The target is a YheU family protein.

Target sequence: MSGRFIEVPYRMLPADTLDALLEGFVTREGYDTTDEGEGMTAWVRELKRQLERGELLIAHDLQTESTEVMTLAQWRAFGRELADDEEEG

Starting nanobody binder, numbered sequentially along the chain: QVQLQESGGGLVQAGGSLRLSCAASERNLGRYILGWFRQAPGREREFLAQILEALGYTYYAESVKDRTTISRDNAKNTVYLEMNNLNADDTGIYFCAAERLPTGDNPEVLVYWGQGTQVTVSS

A model of the two together, with the target as the first chain:
């Protein structure tokens, strides 16, 4: 199954698409958005810094055509799981 | 291994347009960013434009973005470069390139190059 999930350079995404993906990640991960500066905006700004540092990345599933934000740890664990599940081609 | 073949080069009048094609040997280009570069005599290779095949997003060098379009035809595994308002500085060899994006189990980035097609702009 190699090659199904690609790392998309975040800089190639339209700004509104990137913001929407990051906002989804904030909500999915349960971050507190009530008063941390401007809430959602402050978290999205921090996540953009994590993208710049390589701690966060954008993954695209070529089969389902879905795009998700992942931490580097999630990505590495996911990659190991895919490699372990691969059998004869 | 992706093989890339450029076409559409040749002699063009100043003020005119070029329209180049890049045909790729691999049918599924979704793992790739396809791009165009050029090299003028005595200069280093210069980035022009690229397209993220899976999502269709494009990116252009600032120096040419106002007169350049990259596009694709997924049915033909072909990426196109169109550039308008040409001048002598646009003379050079134009290259198609395919950058293979990392995956979860293969972080390596590889770039494949076509052989190039000559564009010459006459006054």
């Amino acid at each position: 199954m190699s090659g199904r999930f690609i790392e998309v350079p975040y800089r190639m995404l339209p700004a509104d698409t990137l913001d929407a993906l990051l906002e989804g990640f904030v909500t999915r991960e349960g971050y507190d958005t009530t008063d941390e500066g401007e809430g959602m905006t402050a978290w999205v700004r921090e996540l953009k810094r994590q993208l710049e540092r390589g701690e966060l990345l954008i993954a695209h599933d070529l089969q389902t055509e879905s795009t998700e934000v992942m931490t580097l740890a999630q990505w590495r664990a996911f990659g190991r799981e895919l490699a372990d599940d691969e059998e004869e081609g | 291994q992706v093989q890339l073949q450029e076409s559409g080069g040749g002699l063009v009048q100043a003020g005119g347009s070029l329209r180049l094609s890049c045909a790729a040997s691999e049918r599924n280009l979704g793992r790739y960013i396809l791009g165009w570069f050029r090299q003028a005599p005595g200069r280093e290779r210069e980035f022009l434009a690229q397209i993220l095949e899976a999502l269709g997003y494009t990116y252009y060098a600032e120096s040419v973005k106002d007169r350049t379009t990259i596009s694709r035809d997924n049915a033909k595994n072909t990426v196109y470069l169109e550039m308008n308002n040409l001048n002598a500085d646009d003379t050079g060899i134009y290259f198609c390139a395919a950058e293979r994006l990392p995956t979860g189990d293969n972080p390596e980035v590889l770039v494949y190059w076509g052989q190039g097609t000559q564009v010459t702009v006459s006054s």

All structures and binding outcomes here are computed predictions, not assay measurements.

## Mutant 1: Leu55

If isoleucine is engineered into the binder in place of Leu55, the target is predicted to find it a looser partner. This CDR2 leucine rests against the target's Val8 and His60, whereas the mutant cannot be placed reliably. Both side chains are hydrophobic, so shape may matter. The starting design remains the incumbent, the best so far.

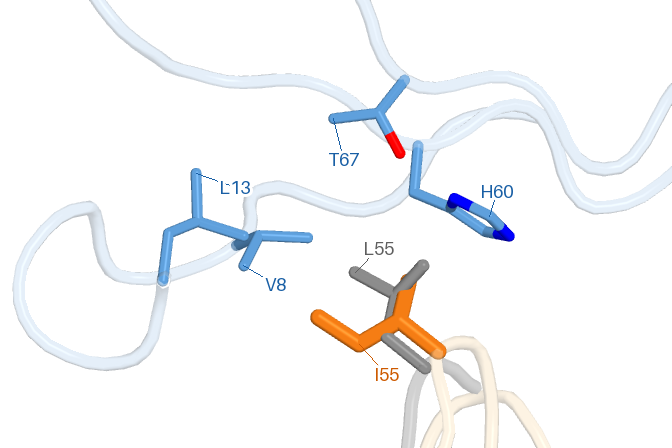
Isoleucine (orange) in place of Leu55 (gray), with target Val8, Leu13, His60 and Thr67 (blue). Only one of the repeated predictions is pictured each time, with dashes for its possible hydrogen bonds; the text counts only contacts that most of the models share.

## Mutant 2: Pro102

What is modeled here is phenylalanine in place of Pro102, and it appears to impair binding severely. The CDR3 proline touches target Glu7 and shares a backbone hydrogen bond with it. The mutant has no dependable binding geometry, perhaps because the large ring obstructs this close approach.

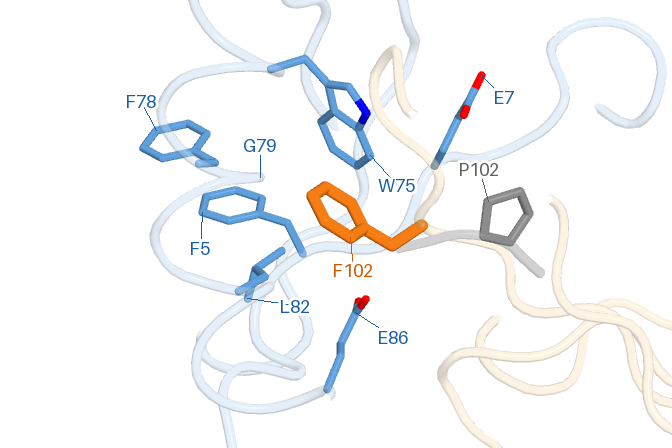
Phenylalanine in place of Pro102, with target Phe5, Glu7, Trp75 and Phe78.

## Mutant 3: Thr103

Our model suggests that valine in place of Thr103 greatly hinders recognition of the target. The CDR3 threonine lies against target Gly3, Phe5 and Ile6; with valine, the arrangement is uncertain. Their similar shapes implicate the missing hydroxyl, although the contacts do not reveal its role.

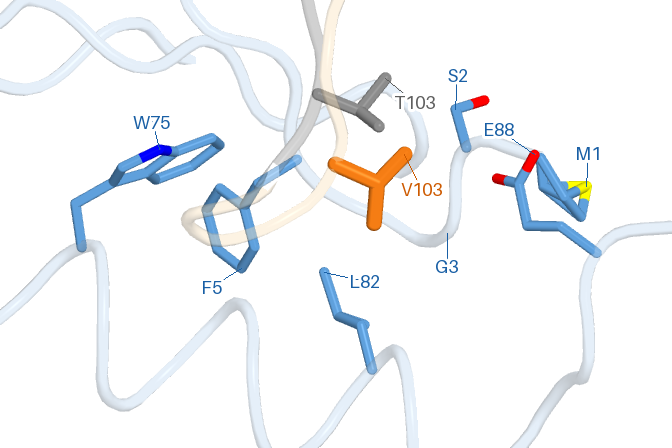
Valine in place of Thr103, with target Ser2, Gly3 and Phe5.

## Mutant 4: Leu101

As a result of lysine in place of Leu101, predicted affinity is lost. This CDR3 leucine meets the target's nonpolar Ile6 and Pro9, where a charge would probably be poorly accommodated. No convincing complex emerges.

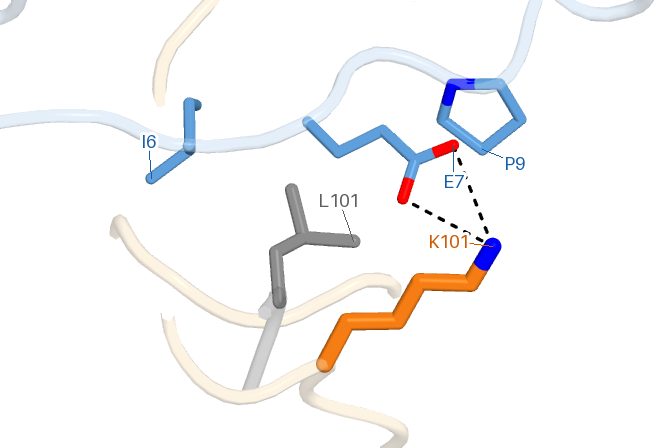
Lysine in place of Leu101, with target Ile6, Glu7 and Pro9.

## Mutant 5: Ile33

Proline in place of Ile33 brings predicted binding below the incumbent's. The CDR1 isoleucine covers target Pro9 and Met12, while the mutant's position is unresolved. Proline may both reduce that cover and strain the binder's backbone.

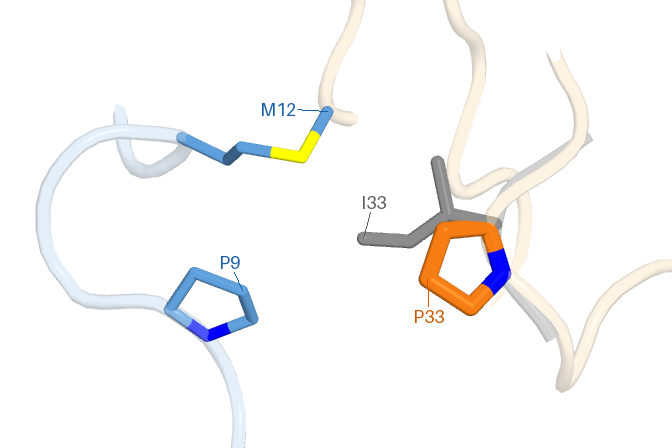
Proline in place of Ile33, overlaid on the earlier complex, with target Pro9 and Met12.

## Mutant 6: Leu55

Phenylalanine in place of Leu55 seems to hurt binding in the model. Again no trustworthy complex forms, so an aromatic ring apparently cannot stand in for leucine against target Val8 and His60.

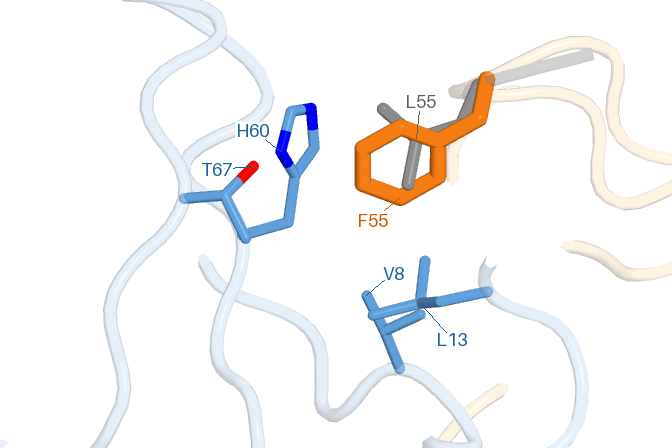
Phenylalanine in place of Leu55, with target Val8, Leu13, His60 and Thr67.

## Mutant 7: Gly104

If proline is introduced in place of Gly104, the target is expected to find the binder a tighter partner. The CDR3 glycine only grazes target Phe5, Trp75 and Gly79. Proline nestles against Phe5, Trp75, Phe78 and Leu82, plausibly filling a vacant hydrophobic pocket. The binder's Asp105 also reaches Leu82, while its Thr103 leaves Phe5 and Ile6. This mutant becomes the incumbent.

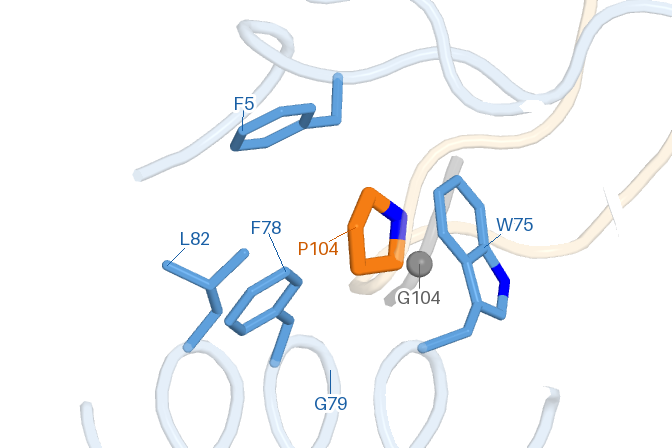
Proline in place of Gly104, with target Phe5, Trp75, Phe78 and Leu82.

## Mutant 8: Leu101 and Asp105

Modeled here are glutamates in place of Leu101 and Asp105, and together they appear to impair binding severely. Glu101 keeps target Pro9 but loses Ile6, and the binder's Pro102 loses its nonpolar contact with Glu7. Glu105 trades contact with target Ser2 for a hydrogen bond to the Gly3 backbone, still touches Leu82, and sits near the like-charged Glu86. Given the lysine result, charge at 101 is suspect, but the effects are not separated.

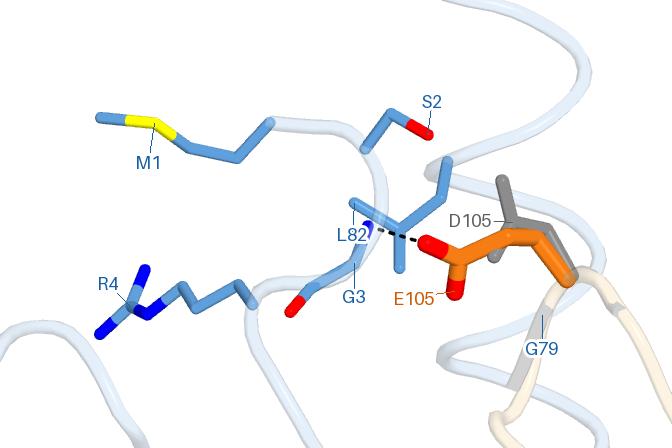
Glutamate in place of Asp105, with target Ser2, Gly3 and Leu82.

## Mutant 9: Tyr59

Our model suggests that methionine in place of Tyr59 enhances recognition. The CDR2 tyrosine makes no lasting contact, whereas methionine settles against target Arg11 and Met12. Its flexible, nonpolar chain probably conforms better to this helical surface. Although the binder's Leu55 loses target Val8, this mutant is the new incumbent.

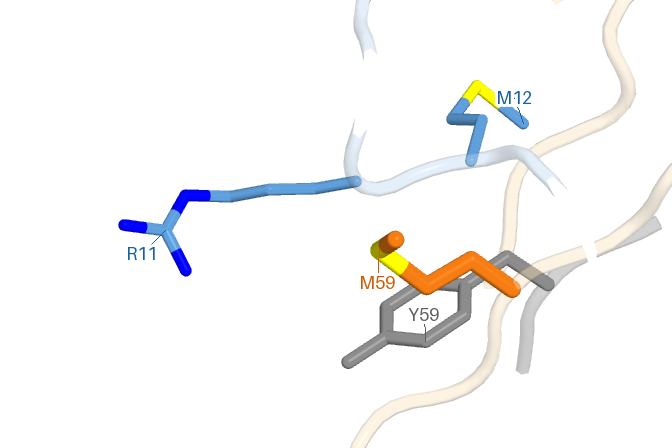
Methionine in place of Tyr59, with target Arg11 and Met12.

## Mutant 10: Pro104 and Asp105

With valine in place of Pro104 and glutamate in place of Asp105, predicted affinity is gained. Valine retains target Phe5 and Trp75 but relinquishes Phe78 and Leu82. Unlike proline, it has an amide hydrogen, and it forms a backbone hydrogen bond with Phe5. Glu105 keeps target Ser2, leaves Leu82 and bonds to the Gly3 backbone, remaining near Glu86. The binder's Arg31 and Leu101 both lose target Ile6.

The new hydrogen bonds may outweigh these losses, though neither substitution can be credited alone. Both pass into the incumbent.

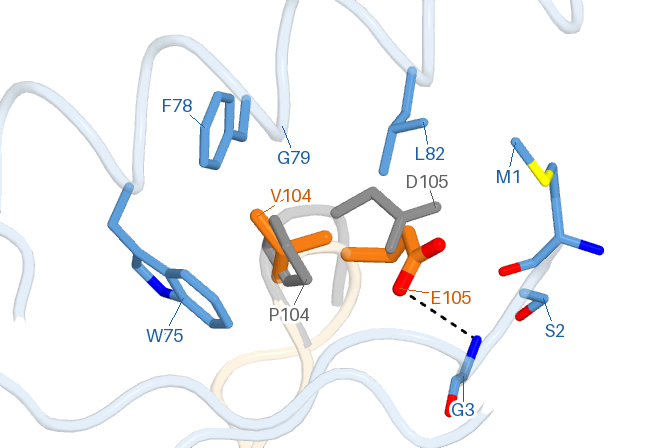
Valine in place of Pro104 and glutamate in place of Asp105, with target Ser2, Gly3, Trp75 and Leu82.

## Mutant 11: Pro102 and Asn106

Glycine in place of Pro102, with isoleucine in place of Asn106, leaves predicted binding about level with the incumbent, which stays. Glycine preserves the backbone hydrogen bond to target Glu7, and neither residue at 106 steadily engages the target. Position 102 apparently needs compactness more than proline's ring.

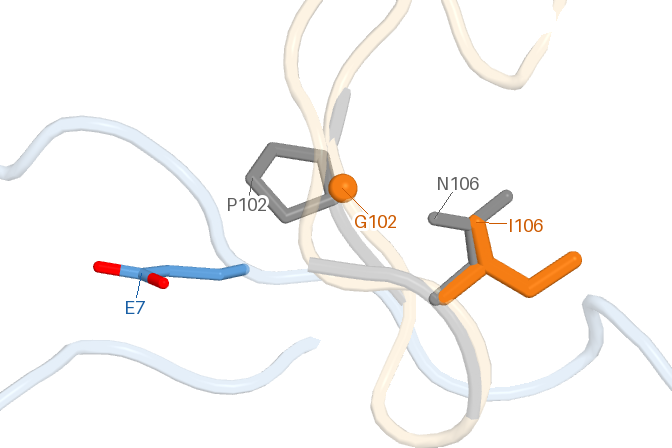
Glycine in place of Pro102 and isoleucine in place of Asn106, with target Glu7.

## Mutant 12: Leu52

Aspartate in place of Leu52 seems to hurt modeled binding badly. This CDR2 leucine lies against target Val8 and Met12, and the mutant finds no credible fit. Burying a carboxylate there would likely cost hydration without supplying a polar partner.

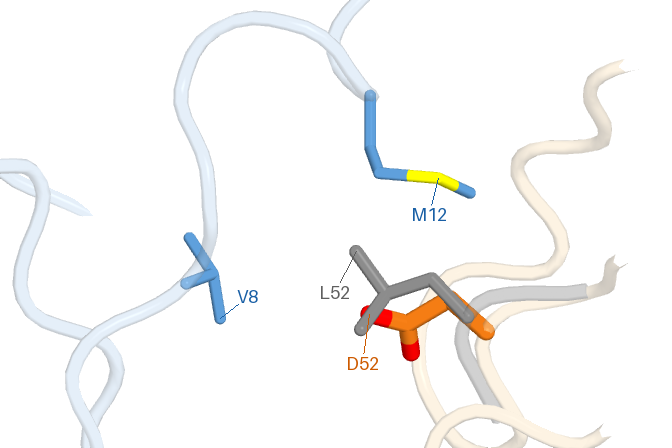
Aspartate in place of Leu52, overlaid on the earlier complex, with target Val8 and Met12.

## Mutant 13: Glu105

If glycine is put in place of Glu105, the target is predicted to find the binder an essentially unchanged partner. The contact with target Ser2 and the hydrogen bond to Gly3 disappear, but so does the like charge near Glu86. The binder's Val104 picks up Ser2, and its Thr103 regains Phe5 and Ile6. Glutamate thus looks dispensable, hinting that valine mattered more in mutant 10. The incumbent stands.

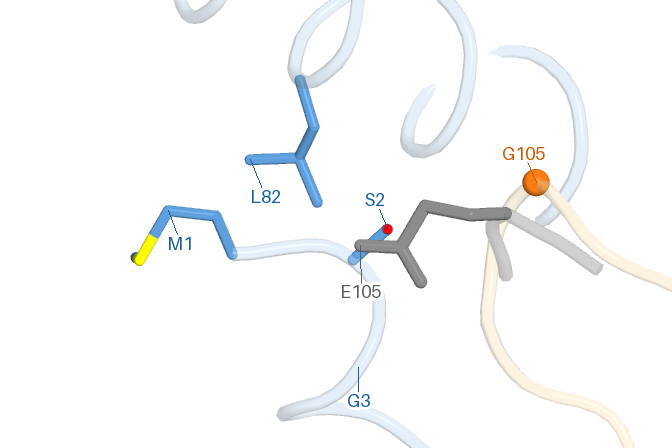
Glycine in place of Glu105, with target Ser2, Gly3 and Leu82.

## Mutant 14: Gly30 and Thr103

This model has tyrosine in place of Gly30 and lysine in place of Thr103, and binding appears greatly impaired. The CDR1 glycine only brushes target Ile6 and Leu62, while the threonine contacts Gly3. The mutant's placement is unreliable. Either larger side chain could be responsible, though position 103 has already proved sensitive.

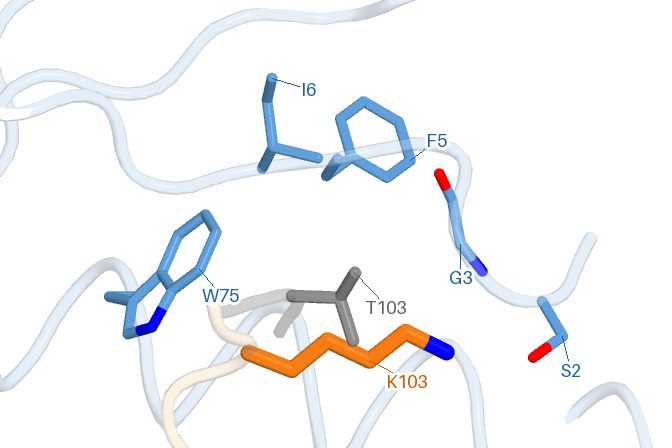
Lysine in place of Thr103, overlaid on the earlier complex, with target Gly3, Phe5 and Ile6.

## Mutant 15: Val104

Our model suggests that isoleucine in place of Val104 has little effect on recognition. It keeps the backbone hydrogen bond to target Phe5 and the contacts with Phe5 and Trp75, adding Phe78, Gly79 and Leu82. Meanwhile the binder's Ile33 loses target Met12. The pocket evidently accepts the larger group without a net reward, and valine stays.

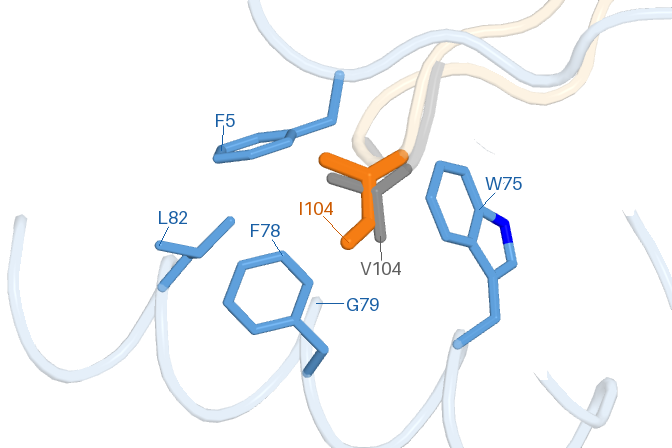
Isoleucine in place of Val104, with target Phe5, Trp75, Phe78, Gly79 and Leu82.

## Mutant 16: Leu101

As a result of threonine in place of Leu101, much predicted affinity is lost. Threonine gives up target Pro9 and only skims Ile6 and Glu7, and the binder's Val104 loses its nonpolar contact with Phe5. Renewed contacts of binder Leu55 with Val8, and Thr103 with Phe5 and Ile6, do not compensate. Alongside lysine and glutamate, this suggests that 101 needs a sizable hydrophobic group.

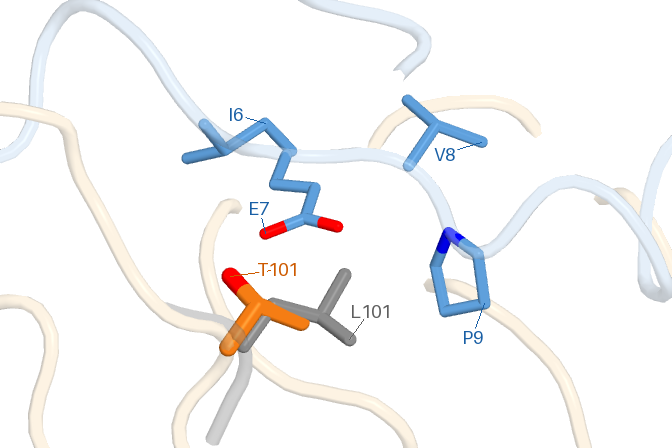
Threonine in place of Leu101, with target Ile6, Glu7 and Pro9.

## Mutant 17: Leu55

Histidine in place of Leu55 lowers predicted binding relative to the incumbent. It keeps target His60 and adds a hydrogen bond to Thr67, while the binder's Ile33 loses Met12. The new bond may not repay the cost of enclosing a polar ring.

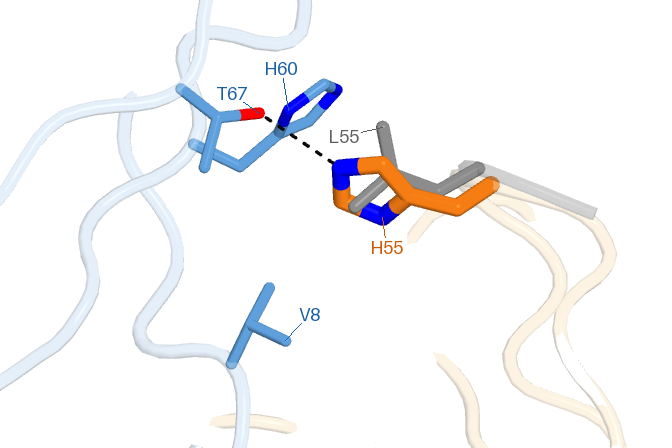
Histidine in place of Leu55, with target Val8, His60 and Thr67.

## Mutant 18: Leu55 and Thr58

Phenylalanine in place of Leu55, with serine in place of Thr58, seems to hurt modeled binding. The ring touches target His60 and Val8, but the binder's Leu52 loses Val8, as though displaced. Serine gives up threonine's faint contact with target Met12. The result agrees with mutant 6, although serine's share is unknown.

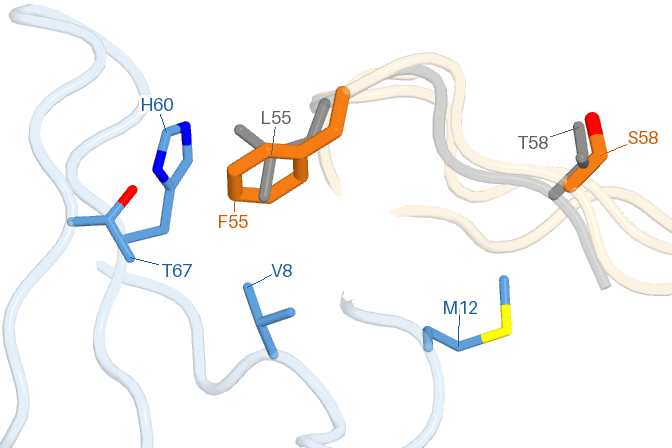
Phenylalanine in place of Leu55 and serine in place of Thr58, with target Val8, Met12 and His60.

## What the predictions favor

The best design is mutant 10, with methionine in place of Tyr59, valine in place of Gly104 and glutamate in place of Asp105. It is predicted to bind far better than the starting design, through a confidently modeled interface.

Final sequence: QVQLQESGGGLVQAGGSLRLSCAASERNLGRYILGWFRQAPGREREFLAQILEALGYTMYAESVKDRTTISRDNAKNTVYLEMNNLNADDTGIYFCAAERLPTVENPEVLVYWGQGTQVTVSS

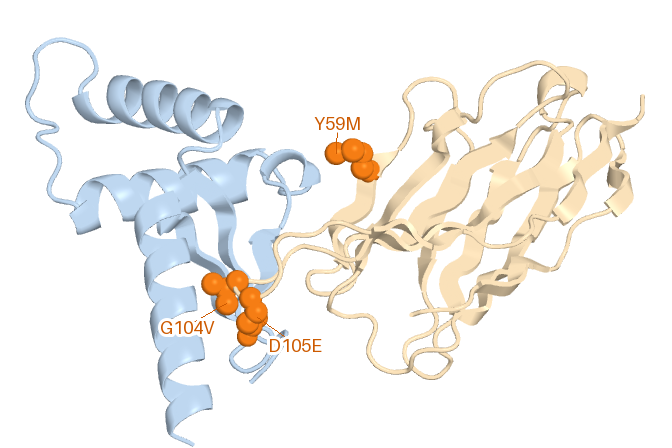
The final complex, with the target pale blue, the binder pale orange and the substituted side chains as orange spheres.

The predictions favor a CDR3 that follows the target's N-terminal strand, with backbone hydrogen bonds from binder position 102 to Glu7 and from 104 to Phe5. The binder does best with leucine at 101, a compact residue at 102, threonine at 103, and valine or isoleucine at 104, facing target Phe5 and Trp75. Position 105 accepts glutamate or glycine.

Around the target's Val8, Pro9, Arg11 and Met12, the predictions favor hydrophobic cover from binder Ile33, Leu52 and Met59, with Leu55 against target His60. Binder Gln50 and Tyr57 also touch this region, but remain untested.

The substitutions to avoid are charged or small polar residues at 101, aspartate at 52, proline at 33, a bulky ring at 102, and even close analogues of Leu55 and Thr103.